# Fitting a minibinder to a strand edge and its neighbouring helix

An exposed strand edge offers backbone hydrogen bonds, but a partner must also suit the side chains around it. On this target, a putative bacterial pterin-4-alpha-carbinolamine dehydratase, the edge lies beside a helix, and greasy side chains sit among acidic ones. The problem for a 68-residue minibinder is to cover nonpolar surface without stranding polar groups away from water. The structures and outcomes here are all computed predictions, with no affinity measurements behind them.

Target sequence: MGTLDHLKCEACSVNAHRLSADEIASLMPDVPHWELIEDGTIQKLKRVFRTDNFIQSIALTNAIAEQAEKENHHPQLIVEYSSVTVIWWTHKIHGLHKNDFIMAYHTSTLYANMAG

Starting binder: MSKEERLKIVVNYDEDKEQYELVMYIRDDNGVDIPQLKAVIKDSPGVDMIAELNKRLLELRRKGLAMQ

At the start, the binder's first strand pairs with the target, Ile9 and Val11 forming backbone hydrogen bonds to target Val79 and Leu77. Tyr20, on the binder's second strand, hydrogen-bonds to target Glu69 and His74.

## Candidate 1

What does K8R/L58I, in the binder's first strand and helix, do to the starting design?

Result: The pair is predicted to be neutral and is not kept. Binder Lys8 lies against target Ile78 and Glu80, whereas arginine forms a salt bridge with Glu80 and leaves Ile78, perhaps an even trade. Binder position 58 has no steady target contact with either side chain.

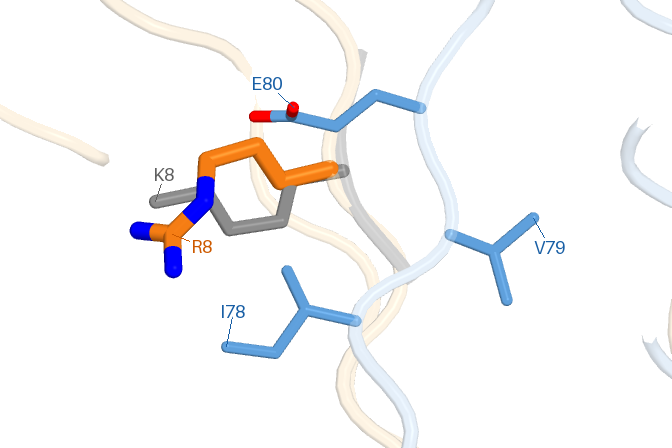
K8R near target Ile78, Val79 and Glu80, with the old side chain gray, the new one orange and target residues blue. The close-ups each come from a single predicted structure, whose polar contacts are dashed; the text follows the consensus of the predictions, so the two can differ.

## Candidate 2

How does the starting design respond to V11L/M24E, in its first and second strands?

Result: Computed binding goes up sharply, and both replacements are carried forward. Like valine, binder Leu11 pairs with the backbone of target Leu77 and rests against that residue, while position 24 stays out of steady contact. Binder Ile50 moves from target Ile58 to Ala65 and Glu66, and binder Glu4 reaches target Phe54. The longer leucine may fill the interface better, but neither replacement is tested alone.

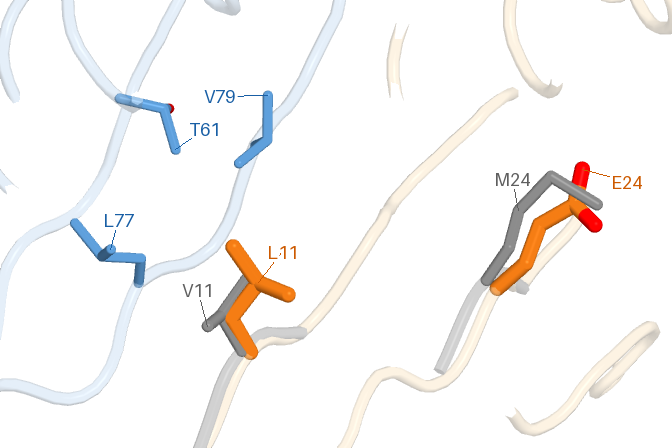
V11L/M24E, shown with target Thr61, Leu77 and Val79.

## Candidate 3

E4Y puts an aromatic ring in the binder's N-terminal loop. How does it compare with the best design so far?

Result: It ranks lower and is dropped. Tyrosine touches target Phe54 and Tyr81 just as glutamate does, so the contacts leave the decline unexplained.

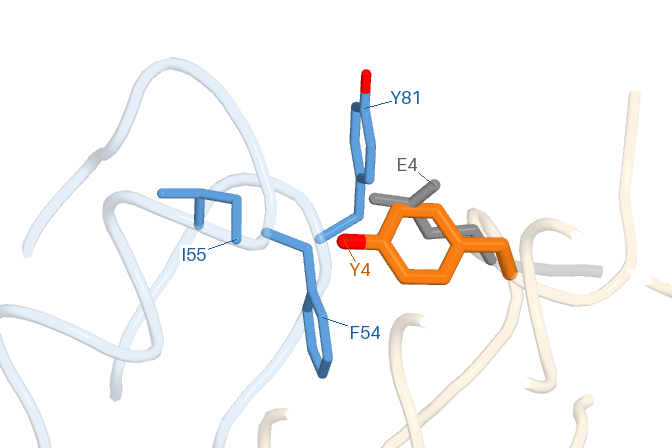
E4Y beside target Phe54, Ile55 and Tyr81.

## Candidate 4

What follows from A51V in the binder's helix?

Result: The modelled interface deteriorates greatly, so alanine stays. Neither side chain has a steady target contact, yet the neighbours rearrange. Binder Met49 takes over target Ala65 from binder Ile50, and binder Leu53 meets target Ile58 and Thr61. Farther off, binder Glu4 and Val10 lose target Phe54 and Gln76, respectively. Valine branches close to the backbone and suits helices less well than alanine, which may alter how this helix sits.

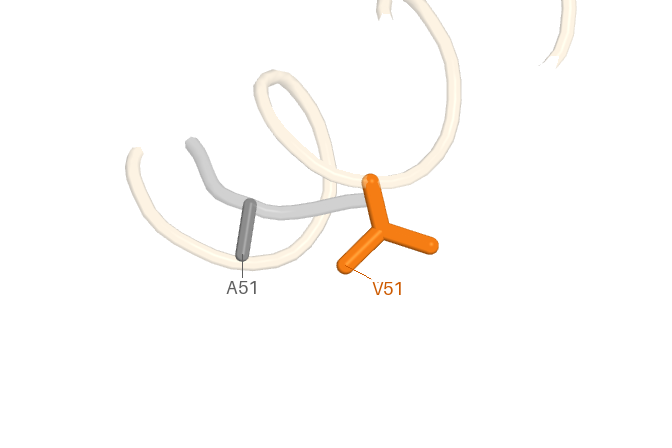
A51V with the old binder laid onto the new pose, and no target residue near enough to draw.

## Candidate 5

What happens when D43M removes a charge from a binder loop?

Result: Predicted binding is reduced, and aspartate is retained. Binder Asp43 lies near the like-charged target Glu69, which methionine only grazes. Relieving that repulsion might seem helpful, but aspartate may support the loop's shape, and methionine finds little surface to cover.

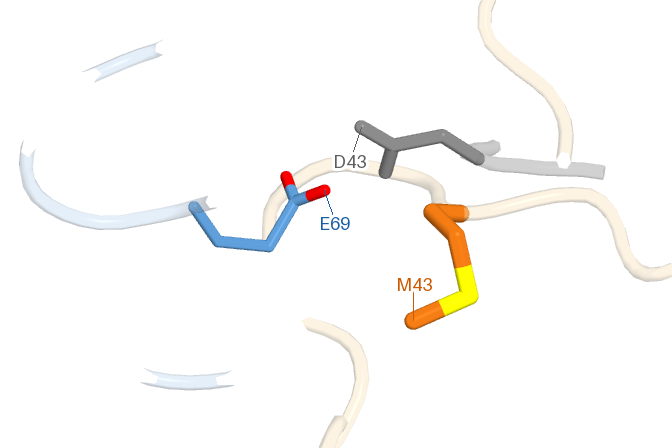
D43M next to target Glu69.

## Candidate 6

E5D shortens an acidic side chain in the binder's N-terminal loop. What is the effect?

Result: The replacement is predicted to be deleterious and is discarded. Binder Glu5 rests against target Tyr81, which aspartate scarcely reaches, and neighbouring binder Glu4 loses target Phe54. With the charge unchanged, shorter reach is the likely cause.

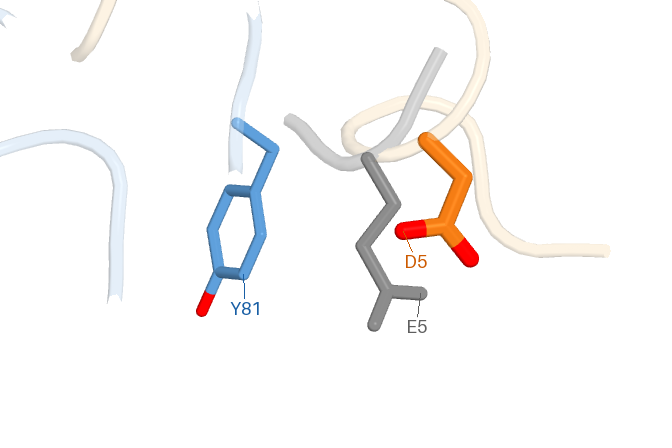
E5D beside target Tyr81.

## Candidate 7

How does R61F, in the binder's helix, affect the design?

Result: The modelled interface improves greatly, making this the best design so far. Binder Arg61 contacts target Phe54 and Ile55; phenylalanine keeps both and adds target Ile58. Binder Tyr20 also picks up packing and a hydrogen bond with target Glu69. The patch facing position 61 is nonpolar, so a bulky, uncharged side chain plausibly suits it better than arginine, whose charge is costly to remove from water.

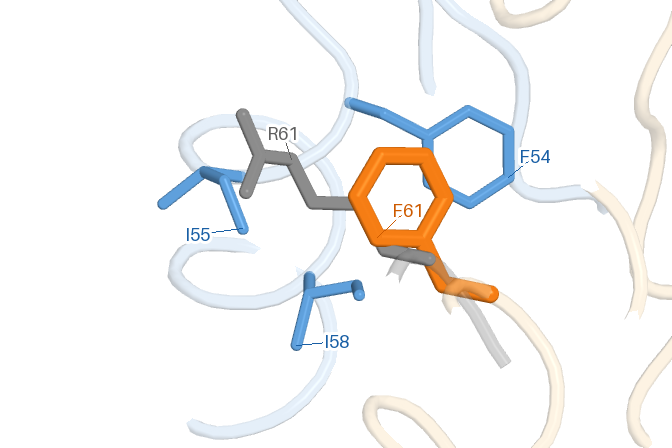
R61F with target Phe54, Ile55 and Ile58.

## Candidate 8

With binder Phe61 in place, what does Y13W do in the first strand?

Result: Computed binding goes down, and tyrosine stays. Either ring lies against target His74, but binder Val10 and Asn12 stop packing against target Gln76, and binder Tyr20 loses its hydrogen bond to target Glu69. The larger ring may unsettle these neighbours, at a cost that new contacts elsewhere do not repay.

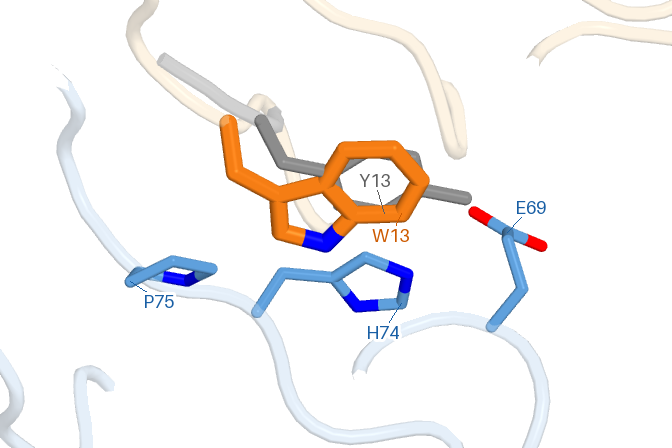
Y13W near target Glu69, His74 and Pro75.

## Candidate 9

Where does L53V, in the binder's helix, leave the design?

Result: Predicted binding is essentially unchanged, and leucine is retained. Both side chains only brush target Asn62 and Ala65, so there is probably little direct contact to lose by shortening this one.

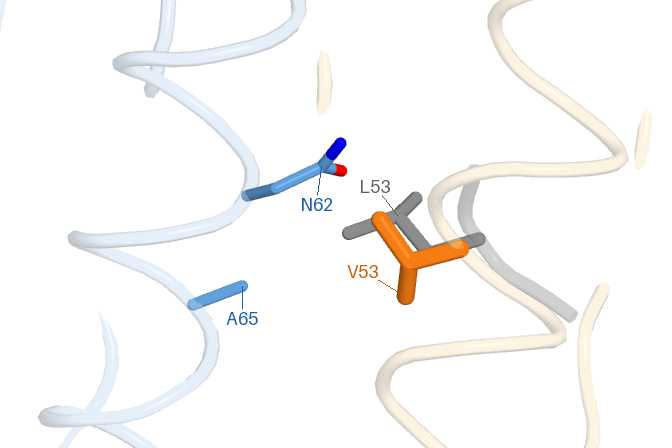
L53V near target Asn62 and Ala65.

## Candidate 10

E4V/Y13A puts smaller side chains in the binder's N-terminal loop and first strand. How does it fare?

Result: It ranks far lower and is set aside. In the best design so far, binder Glu4 hydrogen-bonds to the backbone of target Phe54. Valine touches target Phe54 and Tyr81 but loses that bond. Binder Ala13 still meets target His74, though without a ring, and binder Tyr20 no longer packs against target Glu69. Either replacement, or both, could be responsible.

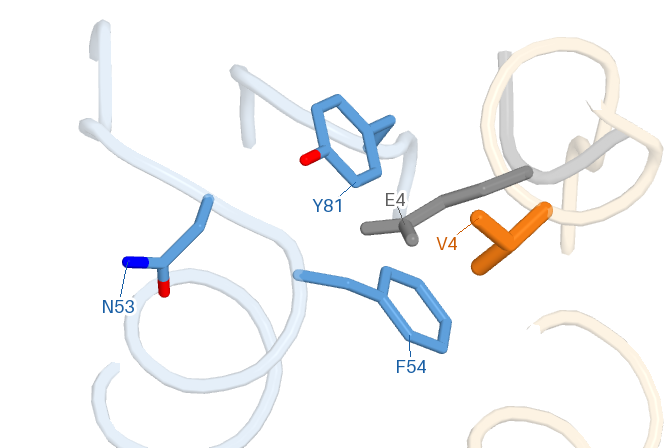
E4V with target Asn53, Phe54 and Tyr81.

## Candidate 11

What comes of E4N/K8V, which removes a charge each from the same loop and strand?

Result: Predicted binding is greatly reduced, so neither is kept. Binder Asn4 holds on to target Tyr81 but lacks the hydrogen bond to target Phe54. Binder Val8 touches target Glu80 but gives up lysine's contact with target Ile78. A new salt bridge from binder Arg27 to target Glu80 evidently does not compensate, and the two replacements' effects cannot be separated.

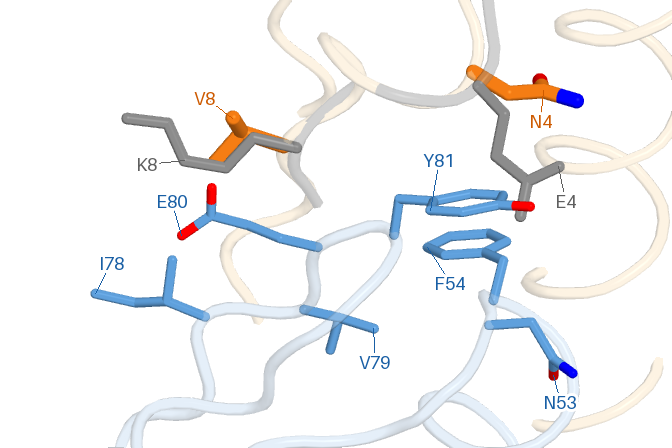
E4N/K8V with target Phe54, Ile78, Glu80 and Tyr81 among the residues drawn.

## Candidate 12

How does the binder respond to L7I/L57N, in its first strand and helix?

Result: The pair is predicted to be strongly deleterious and is dropped. Binder position 7 contacts target Phe54 either way. Binder Leu57 covers target Ile58 and Thr61, whereas asparagine leaves both and merely skims target Phe54. The pose shifts, and binder Tyr20 parts from target Glu69. Lost nonpolar packing at position 57 is a plausible cause, though this pair does not isolate it.

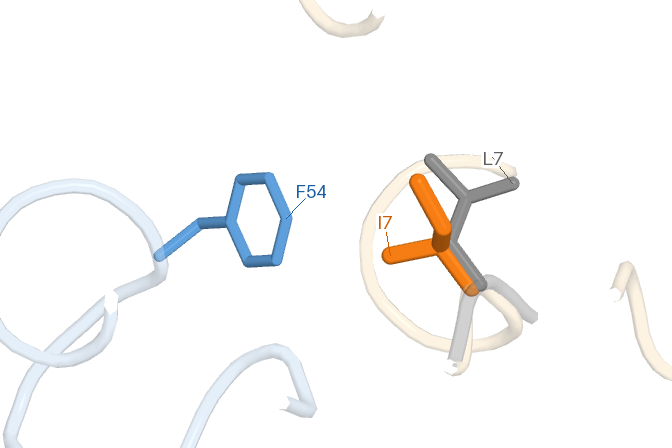
L7I beside target Phe54.

## Candidate 13

E4D/N54D places aspartate in the binder's N-terminal loop and helix. What is the outcome?

Result: Computed binding falls steeply, and the pair is discarded. Binder Asp4 keeps glutamate's charge and its contact with target Tyr81, but not the hydrogen bond to target Phe54. Binder Asp54, like asparagine, touches and hydrogen-bonds to target Asn62. The cost could come from shorter reach at position 4, from a new negative charge facing a target helix that bears glutamates, or from both.

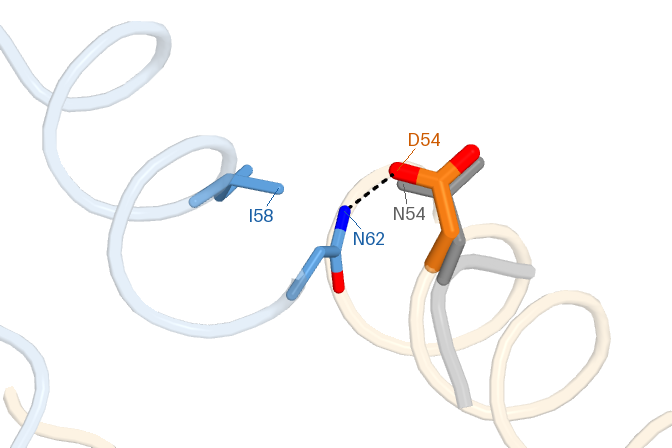
N54D near target Ile58 and Asn62.

## Candidate 14

What if E4Y is combined with L53H in the binder's helix?

Result: The modelled interface deteriorates severely, and neither replacement is adopted. Binder Tyr4 touches target Tyr81 without the hydrogen bond to target Phe54, and binder His53 has no steady target contact. As the pose shifts, binder Tyr20 and Ile50 lose target Glu69 and Glu66, respectively. E4Y alone costs less in candidate 3, suggesting that histidine adds harm, although that comparison involves an earlier design.

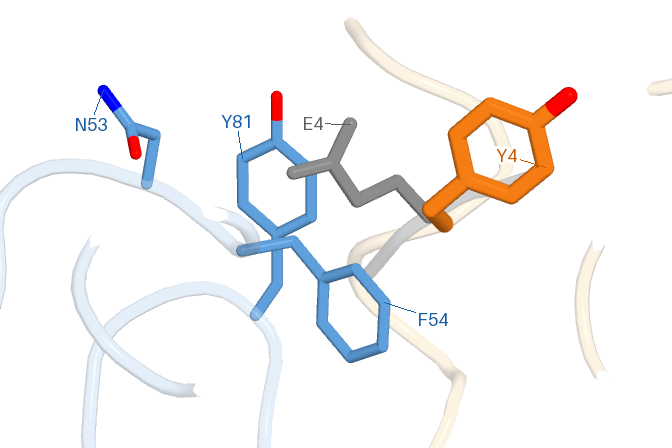
E4Y with target Asn53, Phe54 and Tyr81.

## Candidate 15

How does L7I/F61Y, in the binder's first strand and helix, compare with the best design so far?

Result: It ranks about level and is not carried forward. Binder Ile7 preserves the contact with target Phe54. Binder Tyr61 retains target Phe54 and Ile55, while target Ile58 passes to binder Leu58. Both replacements appear tolerated, which points to L57N as the likelier source of the decline in candidate 12.

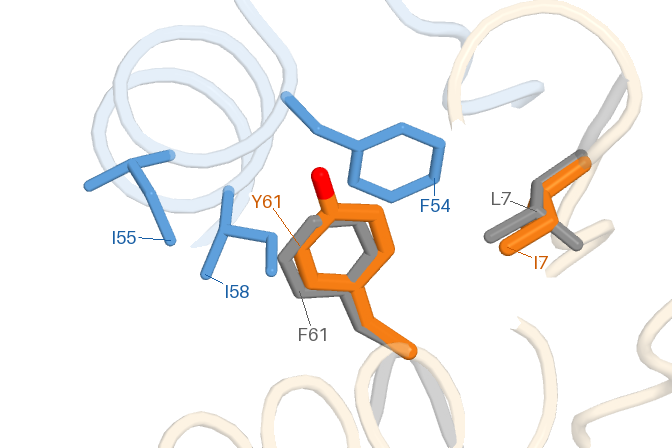
L7I/F61Y beside target Phe54, Ile55 and Ile58.

## Candidate 16

L58R adds a positive charge to the binder's helix. What does that do?

Result: The replacement is predicted to be neutral, and leucine remains. Both side chains make only glancing contact with target Ile55 and Ile58. Arginine can presumably keep its charge in water here more easily than at binder position 61.

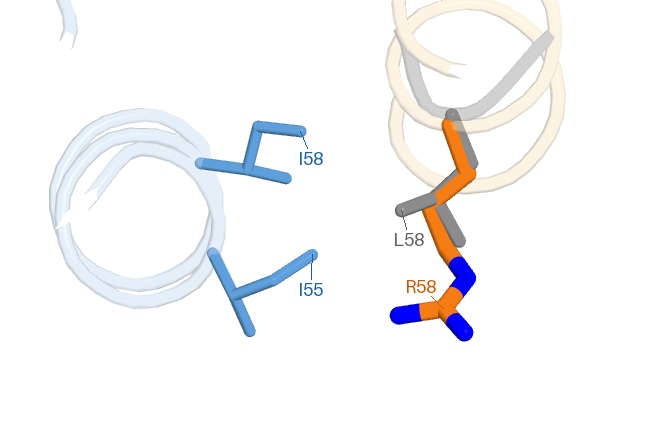
L58R near target Ile55 and Ile58.

## Candidate 17

What happens when F61L exchanges a ring on the binder's helix for an aliphatic side chain?

Result: Computed binding holds about steady, so phenylalanine stays. Binder Leu61 keeps target Phe54 but loses target Ile55 and Ile58. Elsewhere, binder Ile9 leaves target Phe54 and binder Ile50 gains target Asn62. The improvement in candidate 7 therefore probably owes more to replacing arginine with uncharged bulk than to the ring or its extra contact.

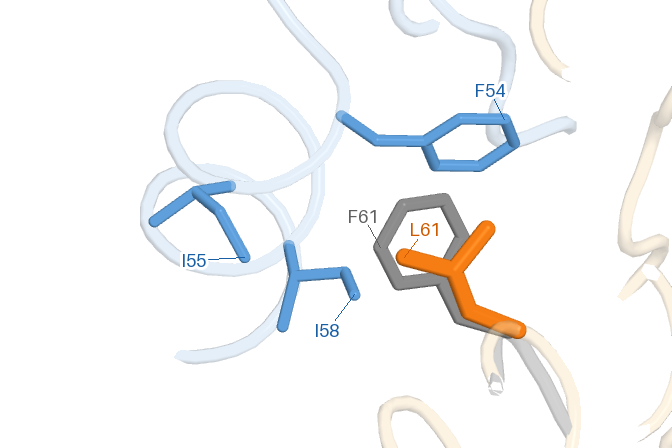
F61L with target Phe54, Ile55 and Ile58.

## What the target wants from a binder

The best design overall is candidate 7, carrying V11L/M24E/R61F. It ranks far higher than the start, and its interface is predicted with confidence.

Final binder: MSKEERLKIVLNYDEDKEQYELVEYIRDDNGVDIPQLKAVIKDSPGVDMIAELNKRLLELFRKGLAMQ

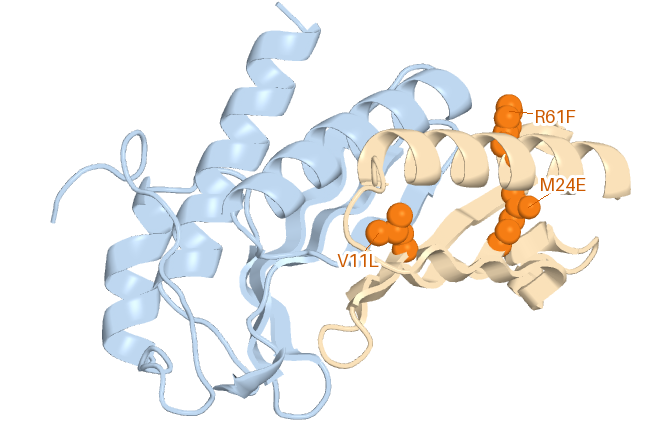
The final complex, with the target pale blue, the binder pale orange and side chains that differ from the start as orange spheres.

The predictions favor a binder strand that pairs with target Val79 and Leu77 through nonpolar residues at positions 9 and 11, though the gain with Leu11 is seen only alongside Glu24. Along that strand, binder Leu7 meets target Phe54, binder Asn12 hydrogen-bonds to target Gln76, and binder Tyr13 rests on target His74. Nearby, binder Tyr20 hydrogen-bonds to target Glu69.

On the binder's helix, they favor a bulky, uncharged side chain at position 61 against target Phe54, with phenylalanine, leucine and apparently tyrosine all serving. Binder Leu57 probably needs to stay nonpolar, while Ile50 and Asn54 extend the contact along the target's helix. In the binder's N-terminal loop, glutamate fares best of the residues tried at positions 4 and 5, beside target Tyr81.

The predictions disfavor arginine at binder position 61, valine at 51, tryptophan at 13, methionine at 43, tyrosine at 4 and aspartate at 5. They also suggest caution at positions with no steady target contact, where even a small replacement can rearrange the modelled interface.